Biochemist: The target is a DUF4325 domain-containing protein from Lachnospiraceae: MTIKLKSFVNDAASKTNGLKLKIKLDAALYKKENISVDFEGINKYAFPFFNHSFVLLATPYGFQEIEQIEFLNISEDGMVIYKESMENAKFISELDEKQKRDVERIVNSIFDEK

The starting nanobody, numbered sequentially, is: QVQLVESGGGVVQTGDSLMLSCTVSGHTSSINAVGWFRQTPRKQREFVAAIFVKDDITIYGNSVKGRFTVSRDNAKNMVYLRMNSLKPEDTAVYFCAVKVKKNIYFNLPSEYDYWGQGTQVTVSS

Predicted structure:
Amino acid sequence: MTIKLKSFVNDAASKTNGLKLKIKLDAALYKKENISVDFEGINKYAFPFFNHSFVLLATPYGFQEIEQIEFLNISEDGMVIYKESMENAKFISELDEKQKRDVERIVNSIFDEK
Amino acid sequence: QVQLVESGGGVVQTGDSLMLSCTVSGHTSSINAVGWFRQTPRKQREFVAAIFVKDDITIYGNSVKGRFTVSRDNAKNMVYLRMNSLKPEDTAVYFCAVKVKKNIYFNLPSEYDYWGQGTQVTVSS
């Protein structure tokens, strides 16, 4: 199954666009389909997109299964951002429970500035 | 602009301890976190540890957890990495780096805004 990003998003940079992709990926993964994601026409890439699509699905499906998803027409910059988002998520997932709680406090501190 | 200078590197034996220092100067009020990274030839920089200035929360890479401690002295604008129980695998150039960006990507070198020149640590067997 090939999911063409440009058919429903204009870029690969926002949380909102990431969540749109997540819904389509989740449906395909539930059906156990072989998945390709086609980035043709996508010129902007950022962490929020990947964090709210591939990374969110790594919890229920596992990193190994998510990393088997094939990419078509993704730029070198886009691939770097994807791999870095997955690297960050893997690092956090392997922390012990104390460090995971510390990361959660850091995240809350970022959004609770005074 | 922030300037960073590492010091304290050297040649030590397996099992030894060593303390690295990072002197931080310039516009320090914007700093969110200070990180330590290390690099061997032909490899990308590996995350070692970070300290977040707001709450002094510290996070460690799995390979150093329990052996290394990061701390800071705010009055002196110094950040320290105390390395205990050193192994040959810890041999690397160690860098301190400053993160101004406020996000969760503290283990990614690309997300750090200012870097020191590095200090060599060599652990002999």

Structural biologist: All structures and binding outcomes here are computed predictions, not measurements.

Biochemist: How does the binder with Tyr105→Arg and Phe106→Ile compare with the starting design?

Structural biologist: It is predicted to outperform it and becomes the reference, the design we build on. In CDR3, Arg105 keeps tyrosine's packing on target Phe47 and Asn88 but loses the hydrogen bond to Asn51. Ile106 holds target Phe91, while binder Ile104 takes over the contact with target Val103. The smaller side chain may let the loop settle differently.

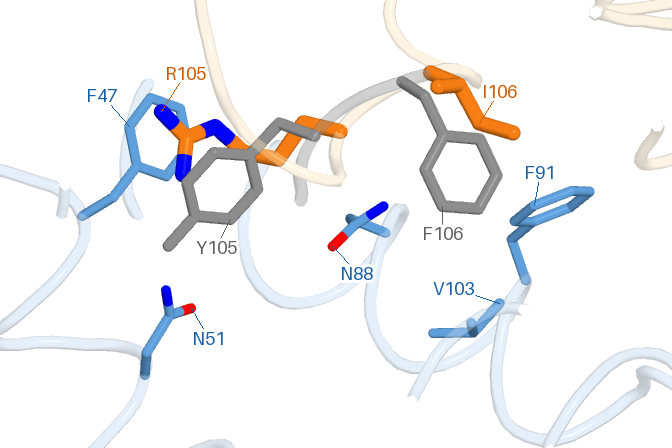
Tyr105→Arg and Phe106→Ile (old side chains gray, new orange) beside target Phe47, Asn88 and Phe91 (blue). Throughout, dashed lines are the polar contacts of just the one model drawn; some don't hold up in repeat predictions, and the text doesn't count them.

Biochemist: Is the binder improved by Ile57→Val, Ile106→Thr and Glu111→Ala?

Structural biologist: It appears not; predicted binding worsens sharply. Val57, in CDR2, no longer reaches target Arg105, and polar Thr106 leaves target Phe91. Lost hydrophobic packing may outweigh removing Glu111's charge near target Glu84.

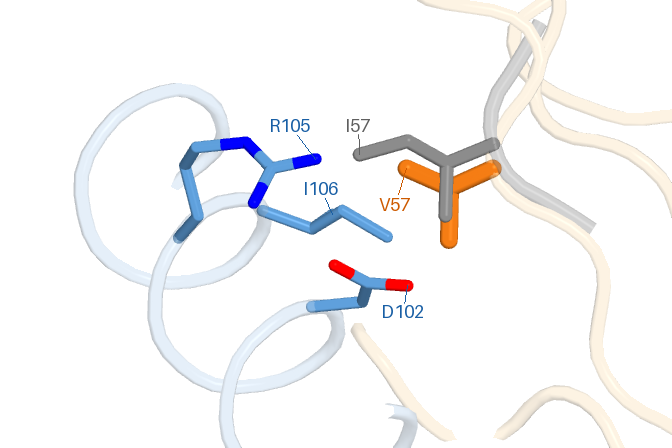
Ile57→Val beside target Asp102, Arg105 and Ile106.

Biochemist: What follows from Lys54→Arg, Ile57→Phe and Leu108→Pro?

Structural biologist: Decline, predicted to be steep. No reliable bound structure emerges. Ile57 lies against target Asp102, Arg105 and Ile106, and Leu108 against target Phe47, Glu84 and Glu87, so two packing sites change together.

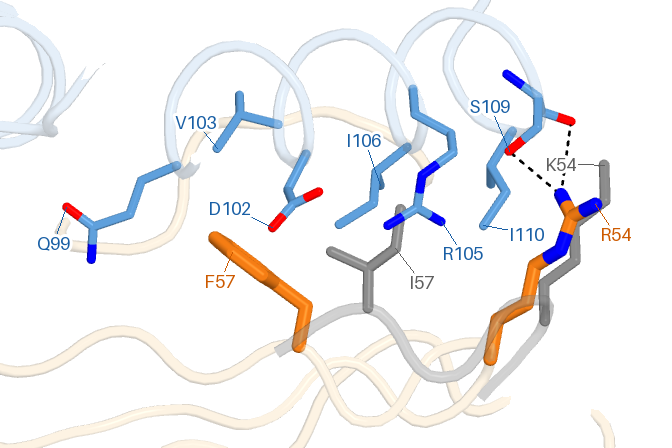
Ile57→Phe and Lys54→Arg near target Asp102, Ile106 and Ser109.

Biochemist: Suppose Ile57→Phe and Ser110→Ala were present. Would the binder be poorer?

Structural biologist: Yes, much poorer by prediction, and its placement is again uncertain. The ring may fit badly on the target helix, and alanine lacks the hydroxyl that bonds Ser110 to target Glu84.

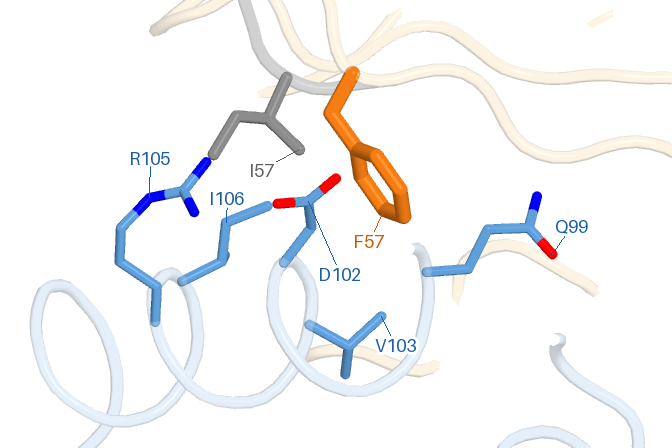
Ile57→Phe near target Asp102, Arg105 and Ile106.

Biochemist: How does Ile106→Arg with Glu111→Arg compare with the reference?

Structural biologist: Its predicted binding falls far short, with no dependable pose. Reversing the charge near target Glu84 looks attractive, but the variant also puts a charge where isoleucine covers target Phe91.

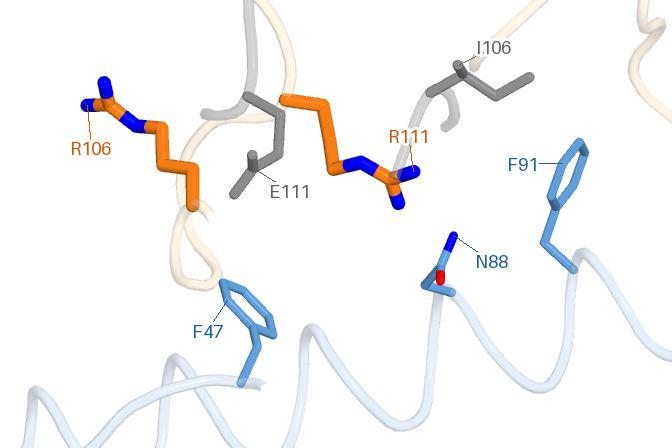
Glu111→Arg and Ile106→Arg laid onto the earlier design's pose, near target Phe47, Asn88 and Phe91.

Biochemist: Do Ile57→Leu and Arg105→Lys improve it?

Structural biologist: No, modelled binding is much worse. Lys105 still packs on target Phe47 and Asn88, and Leu57 loses only target Arg105. Such modest changes don't explain so large a drop.

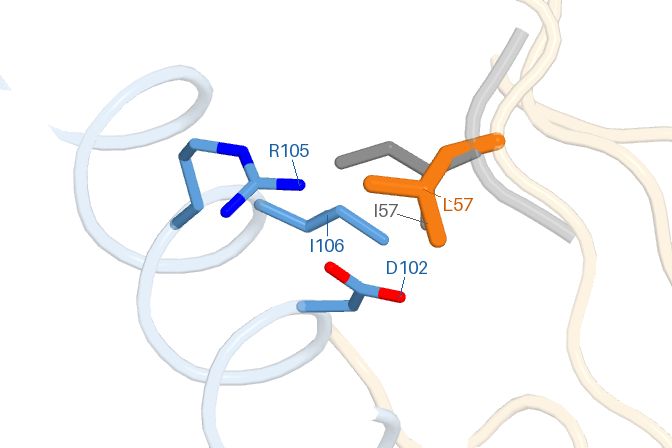
Ile57→Leu beside target Asp102, Arg105 and Ile106.

Biochemist: A verdict on Ile59→Leu, Ile106→Met and Leu108→Arg?

Structural biologist: Decline, and a large one is predicted. The binder shifts as Arg108 swaps leucine's packing for a salt bridge with target Glu94. Leu59 loses target Leu95, Met106 only grazes target Phe91, and binder Tyr60 loses its backbone bond to target Gln99. New charge pairs apparently cannot repay that.

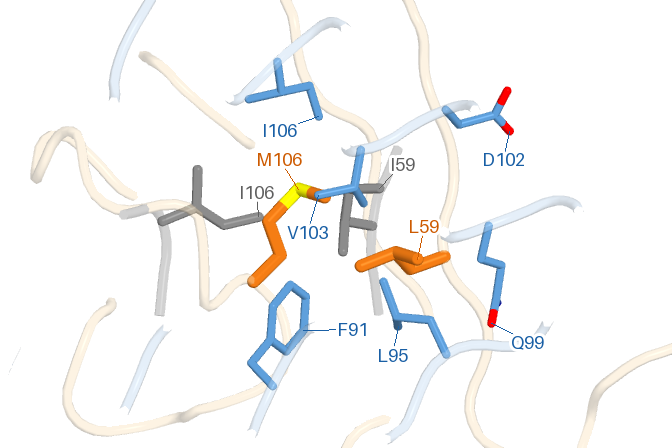
Ile59→Leu and Ile106→Met near target Phe91, Leu95 and Gln99.

Biochemist: Would Phe52→Tyr and Leu108→Phe make it poorer?

Structural biologist: Yes, far poorer in the prediction, which finds no convincing complex. Phe52 rests on target Ile106, where a hydroxyl may be unwelcome, and a ring may not fit Leu108's place beside target Phe47.

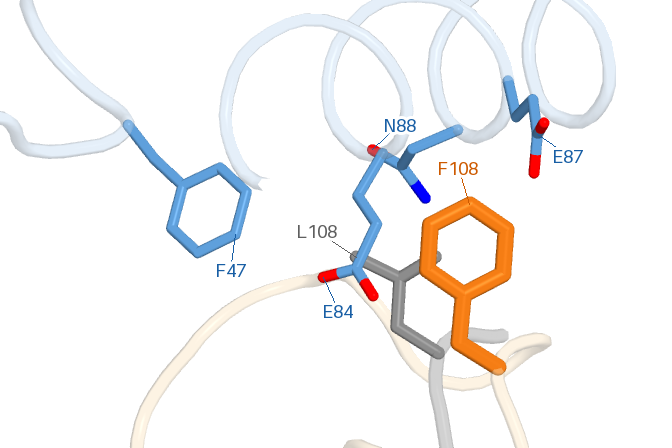
Leu108→Phe near target Phe47, Glu84 and Glu87.

Biochemist: How do Asp55→Glu, Ile104→Tyr and Glu111→Gln compare with the reference?

Structural biologist: This variant is predicted to outperform it and takes its place. Unlike aspartate, the longer Glu55 reaches target Ile106 and hydrogen-bonds to Ser109. Tyr104 gives up target Val103, keeps Val107 and bonds to Glu113. Neutral Gln111 packs on target Phe47, presumably relieving repulsion from Glu84. Any of the three may contribute.

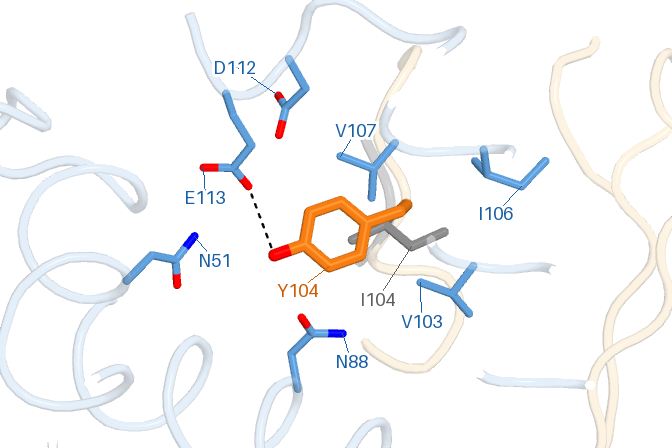
Ile104→Tyr near target Val103, Val107 and Glu113.

Biochemist: Is it improved by Arg105→Tyr and Asn107→Pro?

Structural biologist: It appears not; predicted binding hardly changes, and the reference stays. Tyr105 trades the salt bridges arginine now makes with target Asp112 and Glu113 for a hydrogen bond to Asn51. Pro107 loses the bond to target Asn88 but packs on it and Phe91. Gains and losses may cancel.

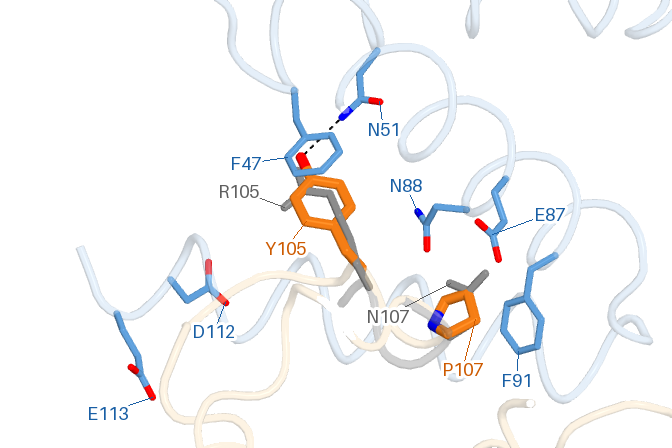
Arg105→Tyr and Asn107→Pro near target Asn51, Asn88 and Phe91.

Biochemist: Sum up Tyr104→Val, Arg105→Tyr and Gln111→His.

Structural biologist: Decline, as predicted binding goes. Val104 keeps target Val107 but loses Glu113, and binder Ile59 slips off target Leu95 and Gln99. Tyr105 makes the same exchange as before, and His111 retains target Phe47, so I suspect position 104, without proof.

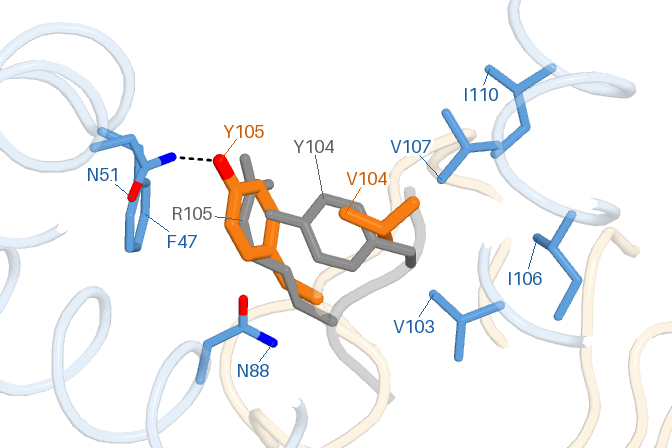
Tyr104→Val and Arg105→Tyr near target Asn51, Asn88 and Val107.

Biochemist: Suppose it carried Ile57→Glu and Asn107→Trp. Would it be poorer?

Structural biologist: Yes, it is expected to be much poorer. Glu57 pairs with target Arg105 but sits near the like-charged Asp102. Trp107 adds packing on target Ile92 and Val103, yet binder Ile106 loses target Phe91 and binder Ile59 loses target Leu95 and Gln99. The bulky ring may displace its neighbours.

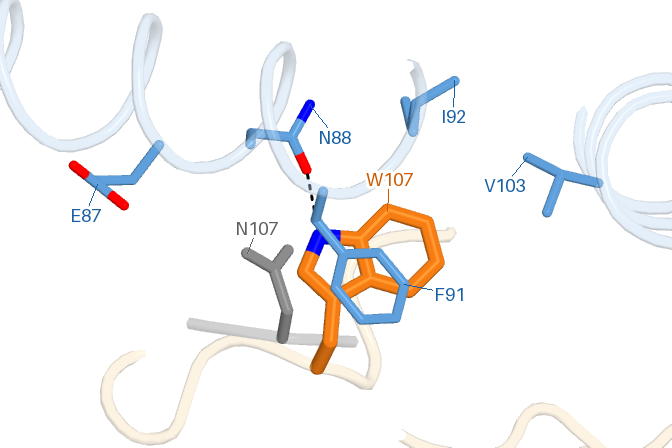
Asn107→Trp near target Asn88, Phe91, Ile92 and Val103.

Biochemist: How do Phe52→Tyr, Arg105→Asn and Leu108→Arg compare?

Structural biologist: They fall far short in the prediction, leaving the pose unresolved. Asparagine cannot make arginine's salt bridges, and the other replacements add polarity against target Ile106 and Phe47, which may disrupt packing.

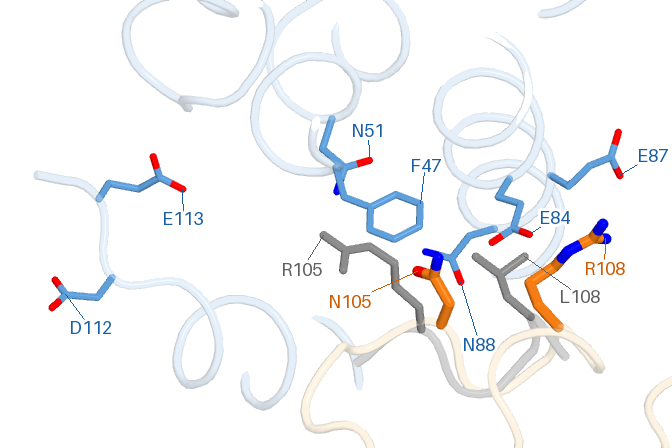
Arg105→Asn and Leu108→Arg near target Phe47, Glu84 and Asn88.

Biochemist: Is it improved by Tyr104→Phe, Ile106→Leu and Ser110→Gly?

Structural biologist: No, computed binding drops steeply, without a trustworthy structure. The hydroxyls that bond to target Glu113 and Glu84 both disappear, and the side chain on target Phe91 changes shape. Their effects cannot be separated.

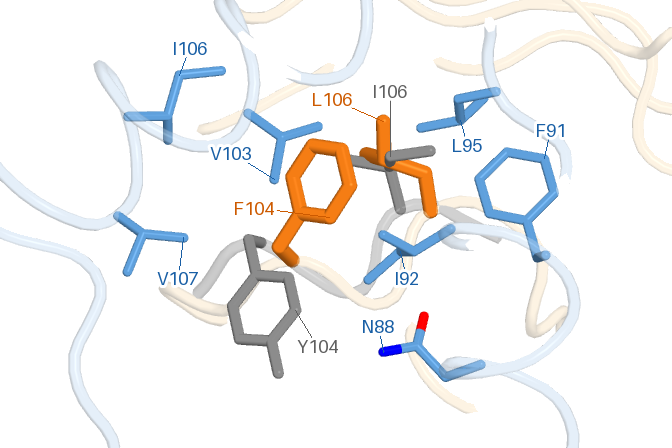
Tyr104→Phe and Ile106→Leu near target Phe91, Val103 and Val107.

Biochemist: A verdict on Lys99→Met and Lys102→Arg?

Structural biologist: Improvement, by prediction, making this the reference. Lys102 only brushes the target, whereas Arg102 bonds to target Ser109, packs on Ile110 and forms a salt bridge with Glu113. Binder Lys54 also pairs with that glutamate, while binder Arg105 releases it. Arginine's broad charged tip is the likelier cause, since position 99 makes no steady contact either way.

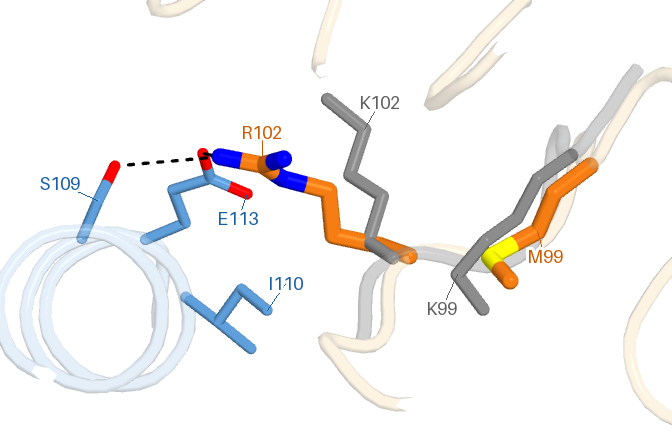
Lys102→Arg and Lys99→Met, with target Ser109, Ile110 and Glu113.

Biochemist: Would Ile59→Tyr and Arg102→Tyr make it poorer?

Structural biologist: Yes, a poorer binder is predicted. Tyr59 keeps isoleucine's contacts and adds target Val103 and a bond to the Gln99 backbone. But Tyr102 forfeits the links to target Ser109 and Glu113, and binder Glu55 and Ile57 leave target Ile106. Those losses probably dominate.

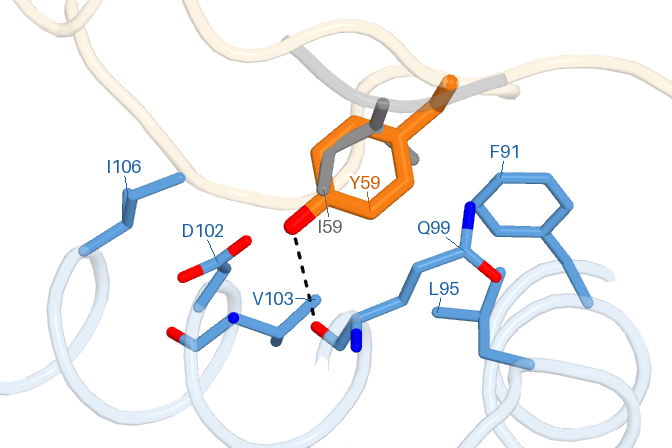
Ile59→Tyr near target Phe91, Leu95, Gln99 and Val103.

Biochemist: How do Thr58→Glu, Arg102→Lys and Asn107→Tyr compare with the reference?

Structural biologist: Predicted affinity falls far short, and no pose is credible. Thr58 scarcely meets the target, but lysine may surrender arginine's bonds, and tyrosine may crowd target Asn88 and Phe91.

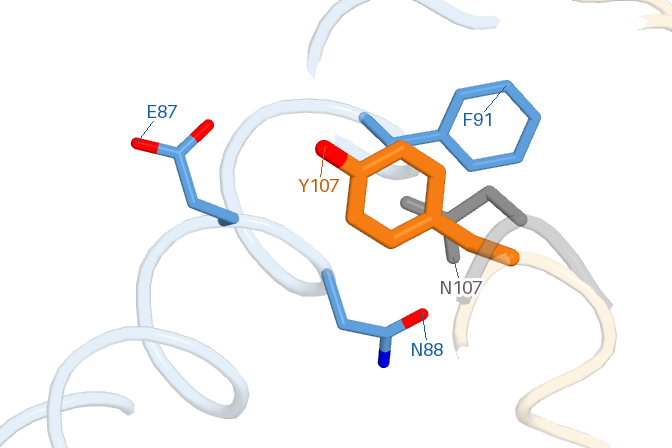
Asn107→Tyr near target Glu87, Asn88 and Phe91.

Biochemist: Is it improved by Tyr104→Trp, Arg105→Glu and Leu108→Tyr?

Structural biologist: It appears not; modelled binding is far weaker. Trp104 loses tyrosine's current contacts with target Asn51 and Ile92, while Tyr108 trades target Glu87 for Ser85. Glu105 abandons target Phe47 and Asn88, perhaps repelled by the acidic surroundings.

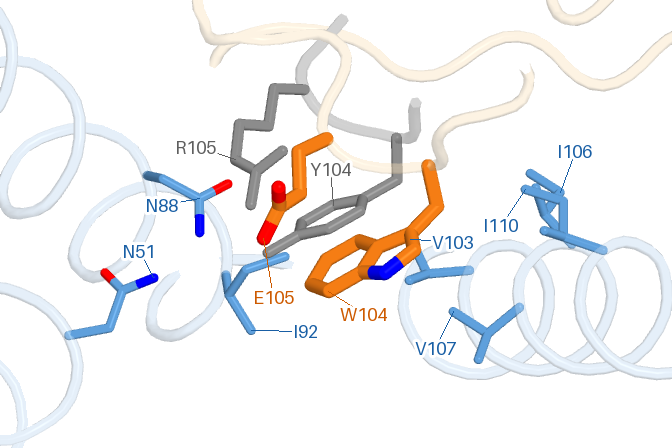
Tyr104→Trp and Arg105→Glu near target Asn51, Asn88 and Val107.

Biochemist: And a verdict on Asn107→Thr and Ser110→Tyr?

Structural biologist: Decline, predicted to be severe, with the binding mode uncertain. Threonine may miss asparagine's bond to target Asn88, and tyrosine may be too large to replace serine against target Glu84.

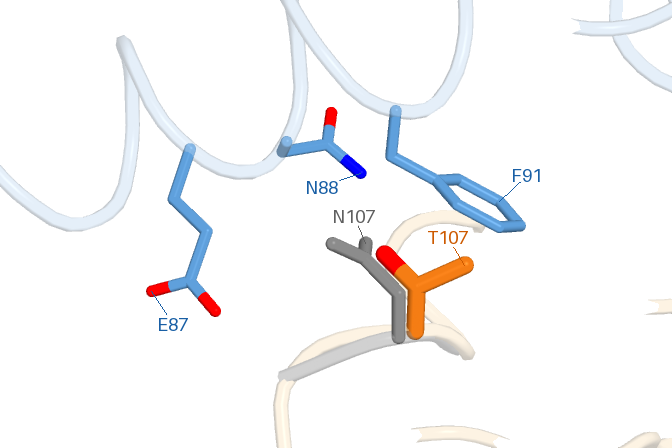
Asn107→Thr laid onto the earlier design's pose, near target Glu87, Asn88 and Phe91.

Biochemist: Which design comes out best?

Structural biologist: The one carrying Asp55→Glu, Lys99→Met, Lys102→Arg, Ile104→Tyr, Tyr105→Arg, Phe106→Ile and Glu111→Gln. It is predicted to bind far better than the start, with a confidently modelled interface: QVQLVESGGGVVQTGDSLMLSCTVSGHTSSINAVGWFRQTPRKQREFVAAIFVKEDITIYGNSVKGRFTVSRDNAKNMVYLRMNSLKPEDTAVYFCAVMVKRNYRINLPSQYDYWGQGTQVTVSS

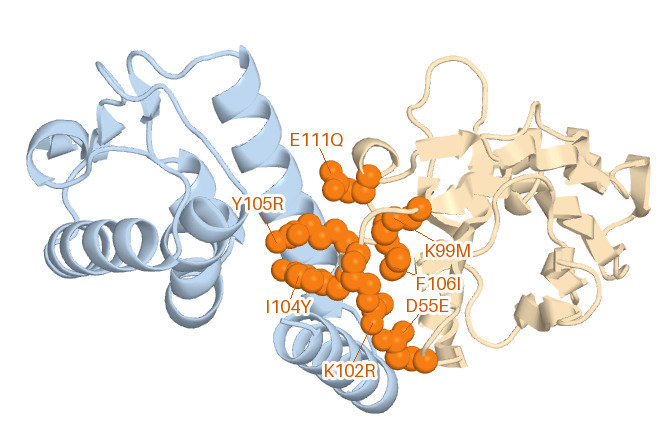
The final complex, target pale blue and binder pale orange, with side chains that differ from the start as orange spheres.

Biochemist: What does this target want from a binder?

Structural biologist: The predictions favor close packing along its helices, though no replacement is tested alone. Binder Phe47, Ile59 and Ile106 cover target Phe91; binder Phe52 and Ile57 cover target Ile106; and binder Leu108 lies on target Phe47.

Around that core, they favor binder side chains that reach polar partners: Glu55 for target Ser109, Arg102 for target Ser109 and Glu113, and Tyr104 for target Asn51 while it packs on Val107. Near target Glu84, they favor a small hydroxyl at binder position 110 and neutral glutamine at 111. Binder position 105 appears to accept arginine or tyrosine, and 107 asparagine or proline, at least in the pairings tried.

They disfavor large rings at binder position 107, acids at 57 or 105, and giving up Ile57, Ile106, Leu108 or Ser110, even for similar residues. An added contact seems worth little when it disturbs the existing packing.